Minibinder variants against a TerB family protein

The target was a bacterial TerB family tellurite resistance protein.

Target sequence: MGKHKNWSEKEFRAYLFLYAADSNFEYNAEEKSFIESKFDVKTLEAIKSETDNLNDFQRSKIITDYIKLKNIKQKKLDQMLDEIKEVYLADGRFDQYEQSIFKMLKKKMKAK

Starting binder: HLSKKEQVKLFARLAVIVAQEAANDGSPDKSKYFNKINAIVDAIEDDDVNEKLYAKLELALKIIREAENGQIARAKADVAELVRKYNAL

Here is the predicted structure of the unmutated complex.
């Protein structure tokens, strides 16, 4: 279901944080607390409800589709990437798996 | 130069090979497999996003992490899924 085309930038940022925290929205207490300090719980639950039934391909495609649809410029995308990195750093780890996933996210978050 | 379709198929095949090797390697040190996936990601042109390829690369990373954590049965099950997805290209 393509509800993401109507997301505000804040809702898109919330989605990116949830995407970064864990592919299944399972994340540790430190990441959860950090994300909830940035977004109200109602917004997070709405985004989760809209996307929980999607597979990994569909979840990834939301990112590239939204960037293209809203014509988001690289400067803003780079700012969002800086914020997303803070999610990975929230518990003091940034292991090879997380670094590789972040590298791939950087590739997805290129202005068109 | 490879076409976009040929590049996707090549990189997906490489991801399968790396994931299979990681799952079959008894060593807990999986750094070389993460490095191999990173090299594939670096080779993808910044303006050429393919979500199906990225999903396969993410699954390969998950397999490597599962193997690193000693979850070999899970890693091998996920290798089978990755192979099925590759064959559907």
């Amino acid at each position: 279901m393509g509800k993401h085309k109507n997301w505000s930038e804040k809702e898109f940022r919330a989605y990116l944080f949830l995407y970064a925290a864990d592919s299944n929205f399972e994340y540790n207490a430190e990441e959860k607390s950090f994300i909830e300090s940035k977004f109200d719980v109602k917004t997070l639950e709405a985004i989760k409800s809209e996307t929980d039934n999607l597979n990994d391909f569909q979840r990834s495609k939301i990112i590239t589709d939204y960037i293209k649809l809203k014509n988001i410029k690289q400067k803003k995308l780079d700012q969002m990437l800086d914020e997303i990195k803070e999610v990975y750093l929230a518990d003091g780890r940034f292991d090879q798996y997380e670094q590789s996933i972040f590298k791939m996210l950087k590739k997805k978050m290129k202005a068109k | 130069h490879l076409s976009k379709k040929e590049q996707v198929k090549l990189f997906a095949r490489l991801a399968v090979i790396v994931a299979q090797e990681a799952a079959n390697d008894g060593s807990p040190d999986k750094s070389k497999y993460f490095n191999k996936i990173n090299a594939i990601v670096d080779a993808i042109e910044d303006d050429d996003v393919n979500e199906k390829l990225y999903a396969k690369l993410e699954l390969a990373l998950k397999i490597i992490r599962e193997a690193e954590n000693g979850q070999i049965a899970r890693a091998k099950a996920d290798v089978a899924e990755l192979v099925r997805k590759y064959n559907a290209l």

Every structure and binding outcome here was computed, and none was measured.

The D46W mutant's engagement with the target likely remained steady. In a binder loop, D46 had formed salt bridges with target K107 and K110. Tryptophan gave these up and lay against target K107 and K108, perhaps trading charge pairing for packing of similar worth. The starting binder remained the template, the design on which further edits were made.

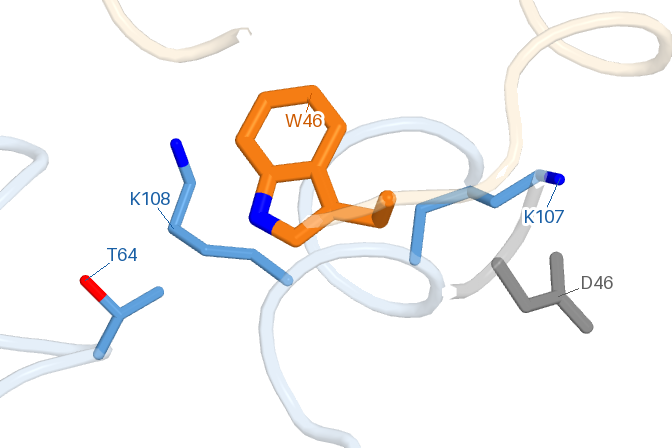
D46W near target T64, K107 and K108, with the old binder laid onto the new pose, the old side chain gray, the new one orange and target residues blue. These views use one predicted model apiece and draw its polar contacts as dashes; the discussion ignores those that don't recur across predictions.

With F34Y+R65K in place, the binder was predicted to bind more tightly. On helix 2, tyrosine kept phenylalanine's contacts with target Q96 and Y97. On helix 3, lysine preserved the salt bridge to target D95 and the packing against Y97, and both it and binder E66 now reached target F25. Arginine's close approach to the like-charged target R93 was gone. Less repulsion may have helped, but neither edit was tested alone. Both entered the template.

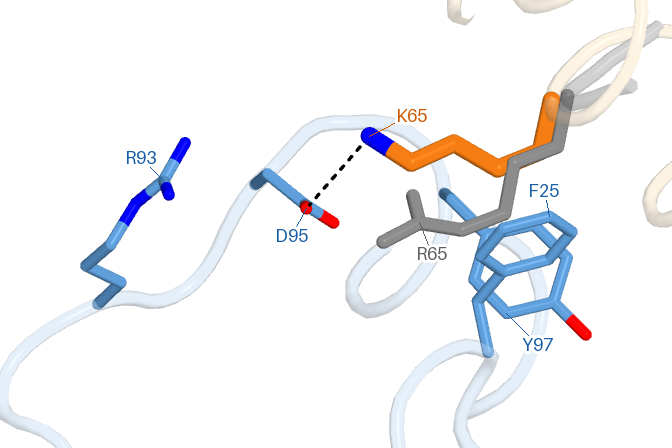
R65K with target F25, R93, D95 and Y97.

For K52N, the computed verdict was neutral for binding. Lysine and asparagine both rested against target F57 from helix 3, suggesting that this contact did not need a positive charge. The template kept K52.

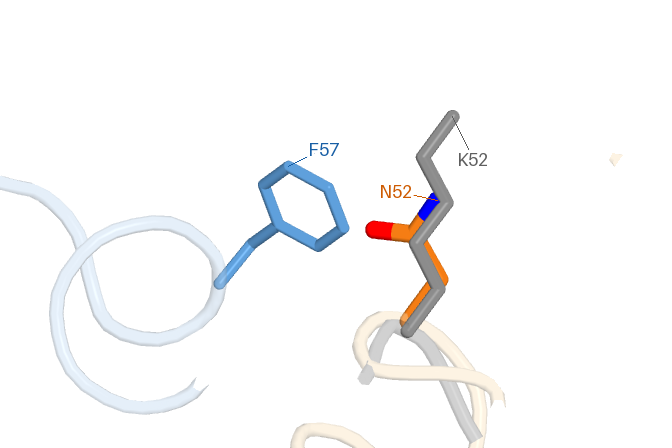
K52N beside target F57.

Engagement likely held steady in the E51K mutant. On helix 3, glutamate had touched target F57, S60, K61 and T64 and hydrogen-bonded to T64, whereas lysine retained only the T64 packing. Binder D46 and Y54 lost contacts with target K107, and binder K52 left target F57. A new salt bridge from binder D47 to target K112 may have compensated. The edit was not kept.

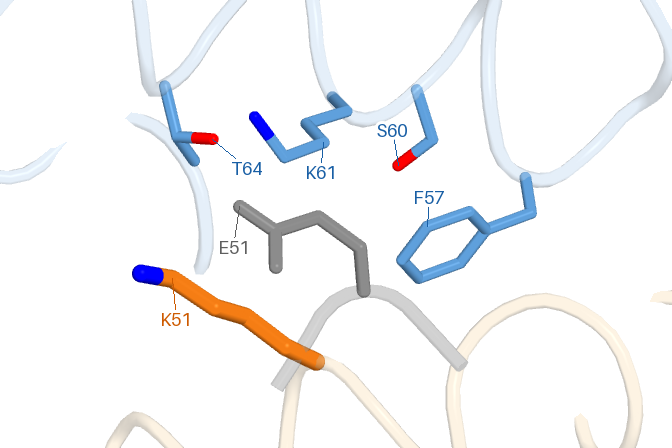
E51K with target F57, S60, K61 and T64.

Once I44Y was introduced, the binder was expected to bind as before. This loop position had made a backbone hydrogen bond to target K107, which tyrosine only grazed, and binder D46 lost its salt bridge to the same lysine. The contacts did not explain why these losses were tolerated. The template was unchanged.

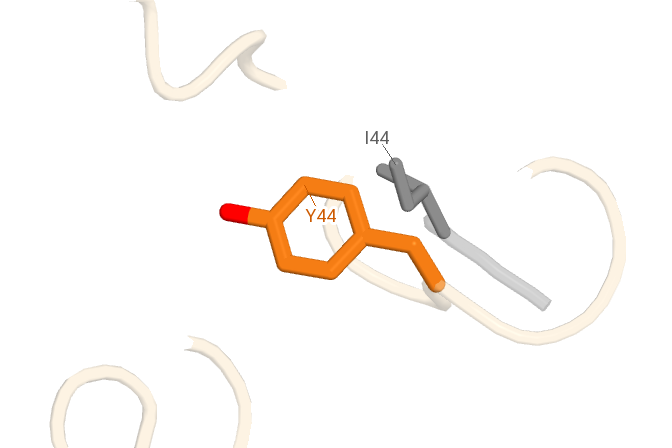
I44Y, with no target residue near enough to be drawn.

L57D was predicted to be strongly destabilizing for binding. Leucine on helix 3 had sat against target M104, a pairing of nonpolar side chains. The mutant could not be placed reliably on the target, so its contacts were unknown. Burying a carboxylate beside methionine would plausibly cost hydration without supplying a charged partner. L57 stayed.

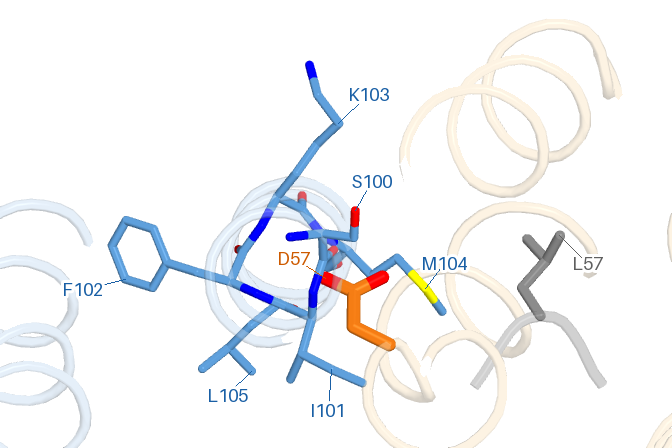
L57D laid onto the template's pose, with target S100, I101, F102, K103, M104 and L105.

The K62L mutant likely engaged the target as firmly as the template did. Both side chains contacted target F25 from helix 3, so the hydrocarbon stretch of lysine may already have offered the ring what leucine could. The edit was set aside.

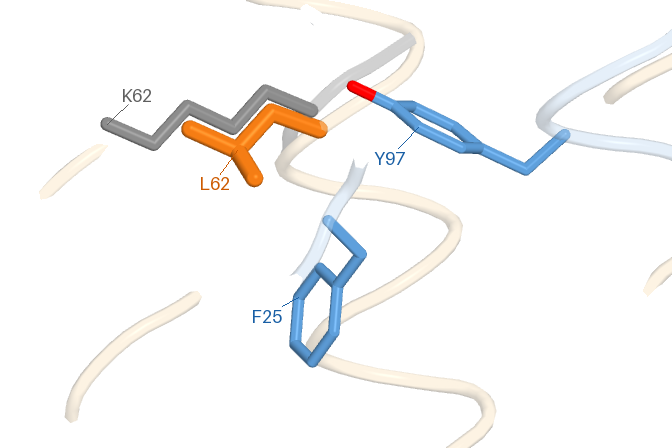
K62L with target F25 and Y97.

With L57P, the binder was modelled as binding far more loosely. The leucine that met target M104 was again removed, and no dependable bound arrangement emerged. Proline lacks the backbone amide hydrogen that a helix uses and may have distorted helix 3, although loss of leucine's packing could account for both this result and L57D. The template retained leucine.

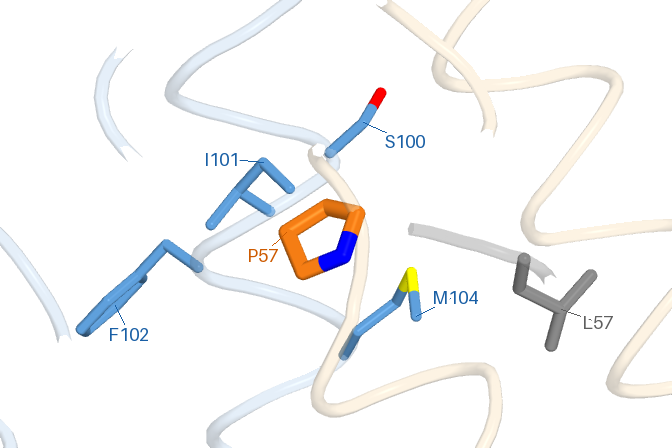
L57P laid onto the template's pose, with target S100, I101, F102 and M104.

The predicted verdict on N69V was stabilizing for binding. Asparagine, near the end of helix 3, had only brushed F25 in a target loop, while valine settled against it. A small nonpolar side chain probably suited the aromatic ring better than an amide did. V69 was carried forward.

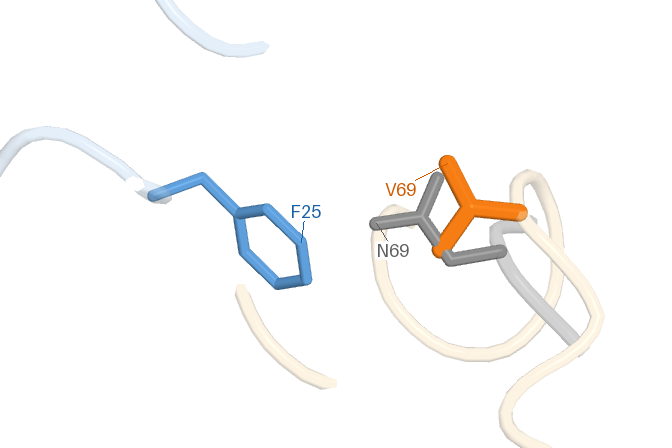
N69V beside target F25.

The N50Y mutant's engagement likely intensified. Asparagine at this helix 3 position had made no lasting contact with the target. Tyrosine hydrogen-bonded to the backbone of target M104 and lay along K107 and K108, so its reach and broad ring probably filled unused space. Elsewhere, binder S31 and N35 gained hydrogen bonds to target Q96, and binder D47 paired with target K112. Binder V41 lost target K103, and binder D46 lost its salt bridge to target K107 and its packing on K110. This mutant became the template.

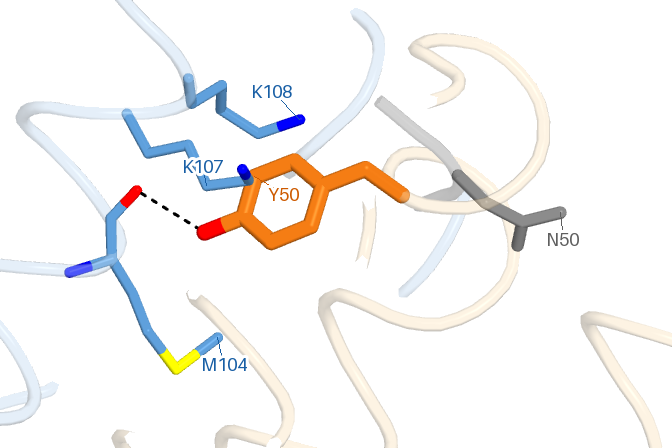
N50Y with target M104, K107 and K108.

After E58L, predicted binding was about as tight as before. Glutamate on helix 3 had hydrogen-bonded to target Y19 and touched both Y19 and I101. Leucine left Y19 and contacted target I101 and M104, apparently an even exchange of polar for nonpolar contact. E58 stayed.

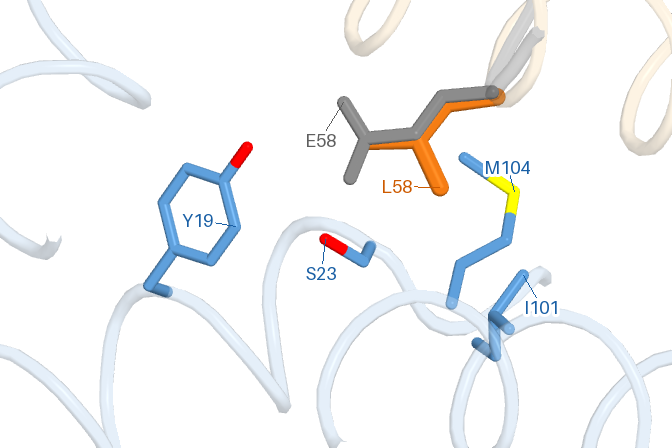
E58L with target Y19, S23, I101 and M104.

A55Q+E66R, both on helix 3, was computed to be neutral for binding. Glutamine kept alanine's contact with target D56 and added a hydrogen bond to its backbone, while arginine leaned on target F25 as glutamate had. Binder E58 and K62 gained target M104 and F25, respectively. Possibly offsetting this, binder S31 and N35 lost their recently gained bonds to target Q96, and binder Y54 left target S60. Neither edit was kept.

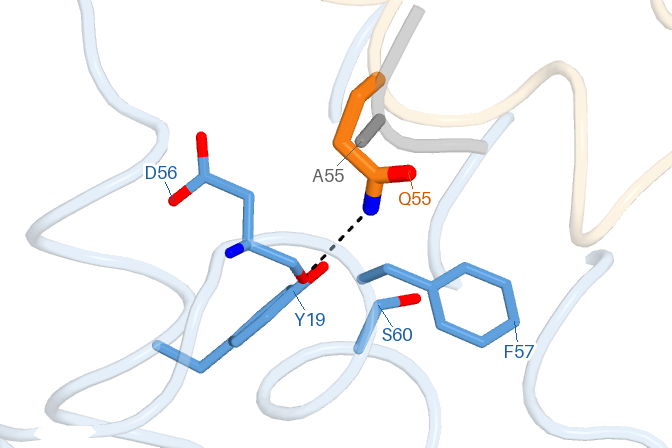
A55Q with target Y19, D56, F57 and S60.

The E51N mutant's hold on the target likely stayed level. In this template, E51 contacted target F57 and K61, hydrogen-bonded to T64 and formed a salt bridge with K108. Asparagine kept these partners, replaced the salt bridge with a hydrogen bond and also bonded to target S60. Among other shifts, binder E58 lost its hydrogen bond to target Y19. The charge at position 51 seemed dispensable, and the template was unchanged.

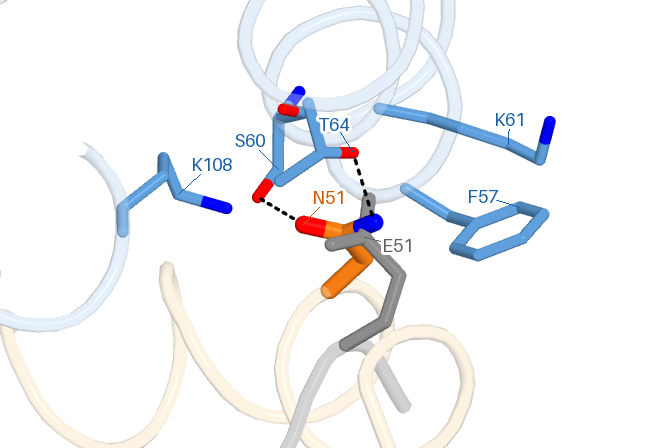
E51N with target F57, S60, K61, T64 and K108.

With E51D, the binder was again expected to bind as before. The shorter acid preserved glutamate's interactions, including the salt bridge to target K108, and added a hydrogen bond to target S60. Binder D47, K52 and E58 gained packing, but E58 lost its bond to target Y19 and binder Y54 left target S60. Gains and losses may have cancelled, and E51 was retained.

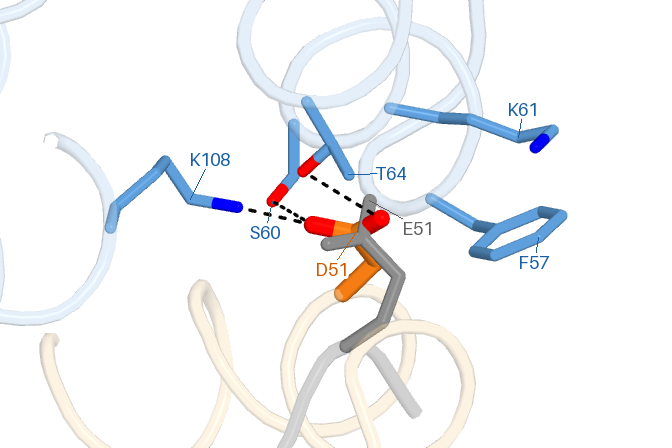
E51D with target F57, S60, K61, T64 and K108.

For Y54R+Q71N, the modelled verdict was destabilizing for binding. On helix 3, Y54 had nestled among target Y19, S60, M104 and K108 and hydrogen-bonded to the L105 backbone. Arginine lost that bond and brought its charge close to target K108, though it gained hydrogen bonds to Y19, S60 and the D56 backbone, plus a salt bridge with D56. In a binder loop, N71 no longer reached target F25 as glutamine had. Binder S31 and N35 also lost bonds to target Q96. Repulsion, the missing ring or the lost F25 contact could have outweighed the new polar bonds, but the edits were not separated. Both were dropped.

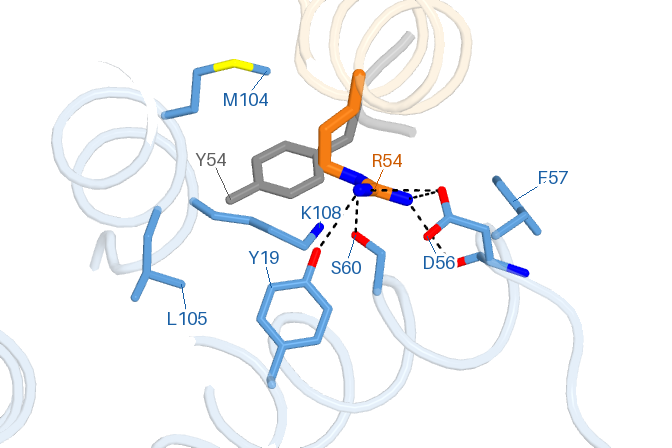
Y54R with target Y19, D56, F57, S60, M104, L105 and K108.

Engagement likely remained steady with A55L. On helix 3, leucine extended alanine's contact with target D56 to F57. Binder E51 exchanged packing for a salt bridge at target K61, while binder S31 and N35 lost bonds to target Q96. As with glutamine, extra bulk here brought no evident net benefit, and A55 stayed.

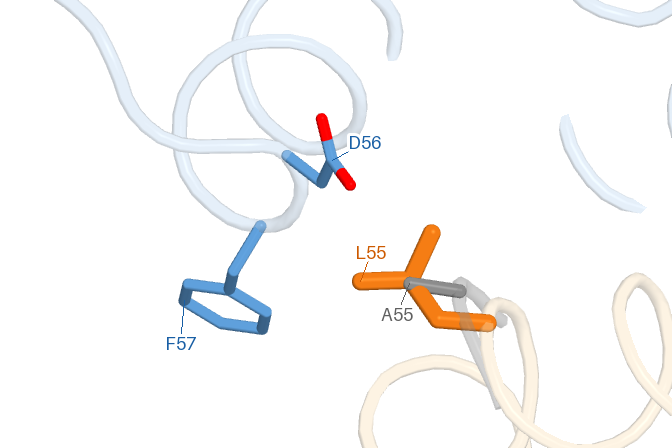
A55L with target D56 and F57.

The best design of the series carried F34Y+N50Y+R65K+N69V and was predicted to bind far better than the start.

Final binder: HLSKKEQVKLFARLAVIVAQEAANDGSPDKSKYYNKINAIVDAIEDDDVYEKLYAKLELALKIIKEAEVGQIARAKADVAELVRKYNAL

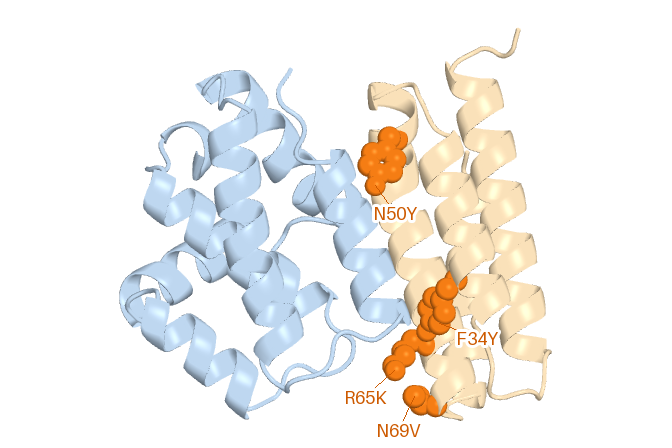
The final complex, with the target pale blue, the binder pale orange and the side chains changed by F34Y+N50Y+R65K+N69V as orange spheres.

Overall, the predictions favored a binder whose helix 3 covered the target's nonpolar surface. Around target M104, they favored leucine at binder position 57 and tyrosine at 50, and probably at 54, where a ring could pack while its hydroxyl reached the target backbone. At target F25, they favored a small nonpolar residue, valine, at binder position 69. Binder K65, bridging to target D95, was favored jointly with binder Y34 against target Q96 and Y97. Binder N38, V41, D42 and L61 also lined the target helix from Y97 to K107, but were never varied.

The substitutions tried at binder positions 44, 46, 51, 52, 55, 58, 62 and 66 made little predicted difference, even when they added contacts. The predictions argued most strongly against aspartate or proline at binder position 57, and also against combining arginine at 54, beside target K108, with a shorter side chain at 71.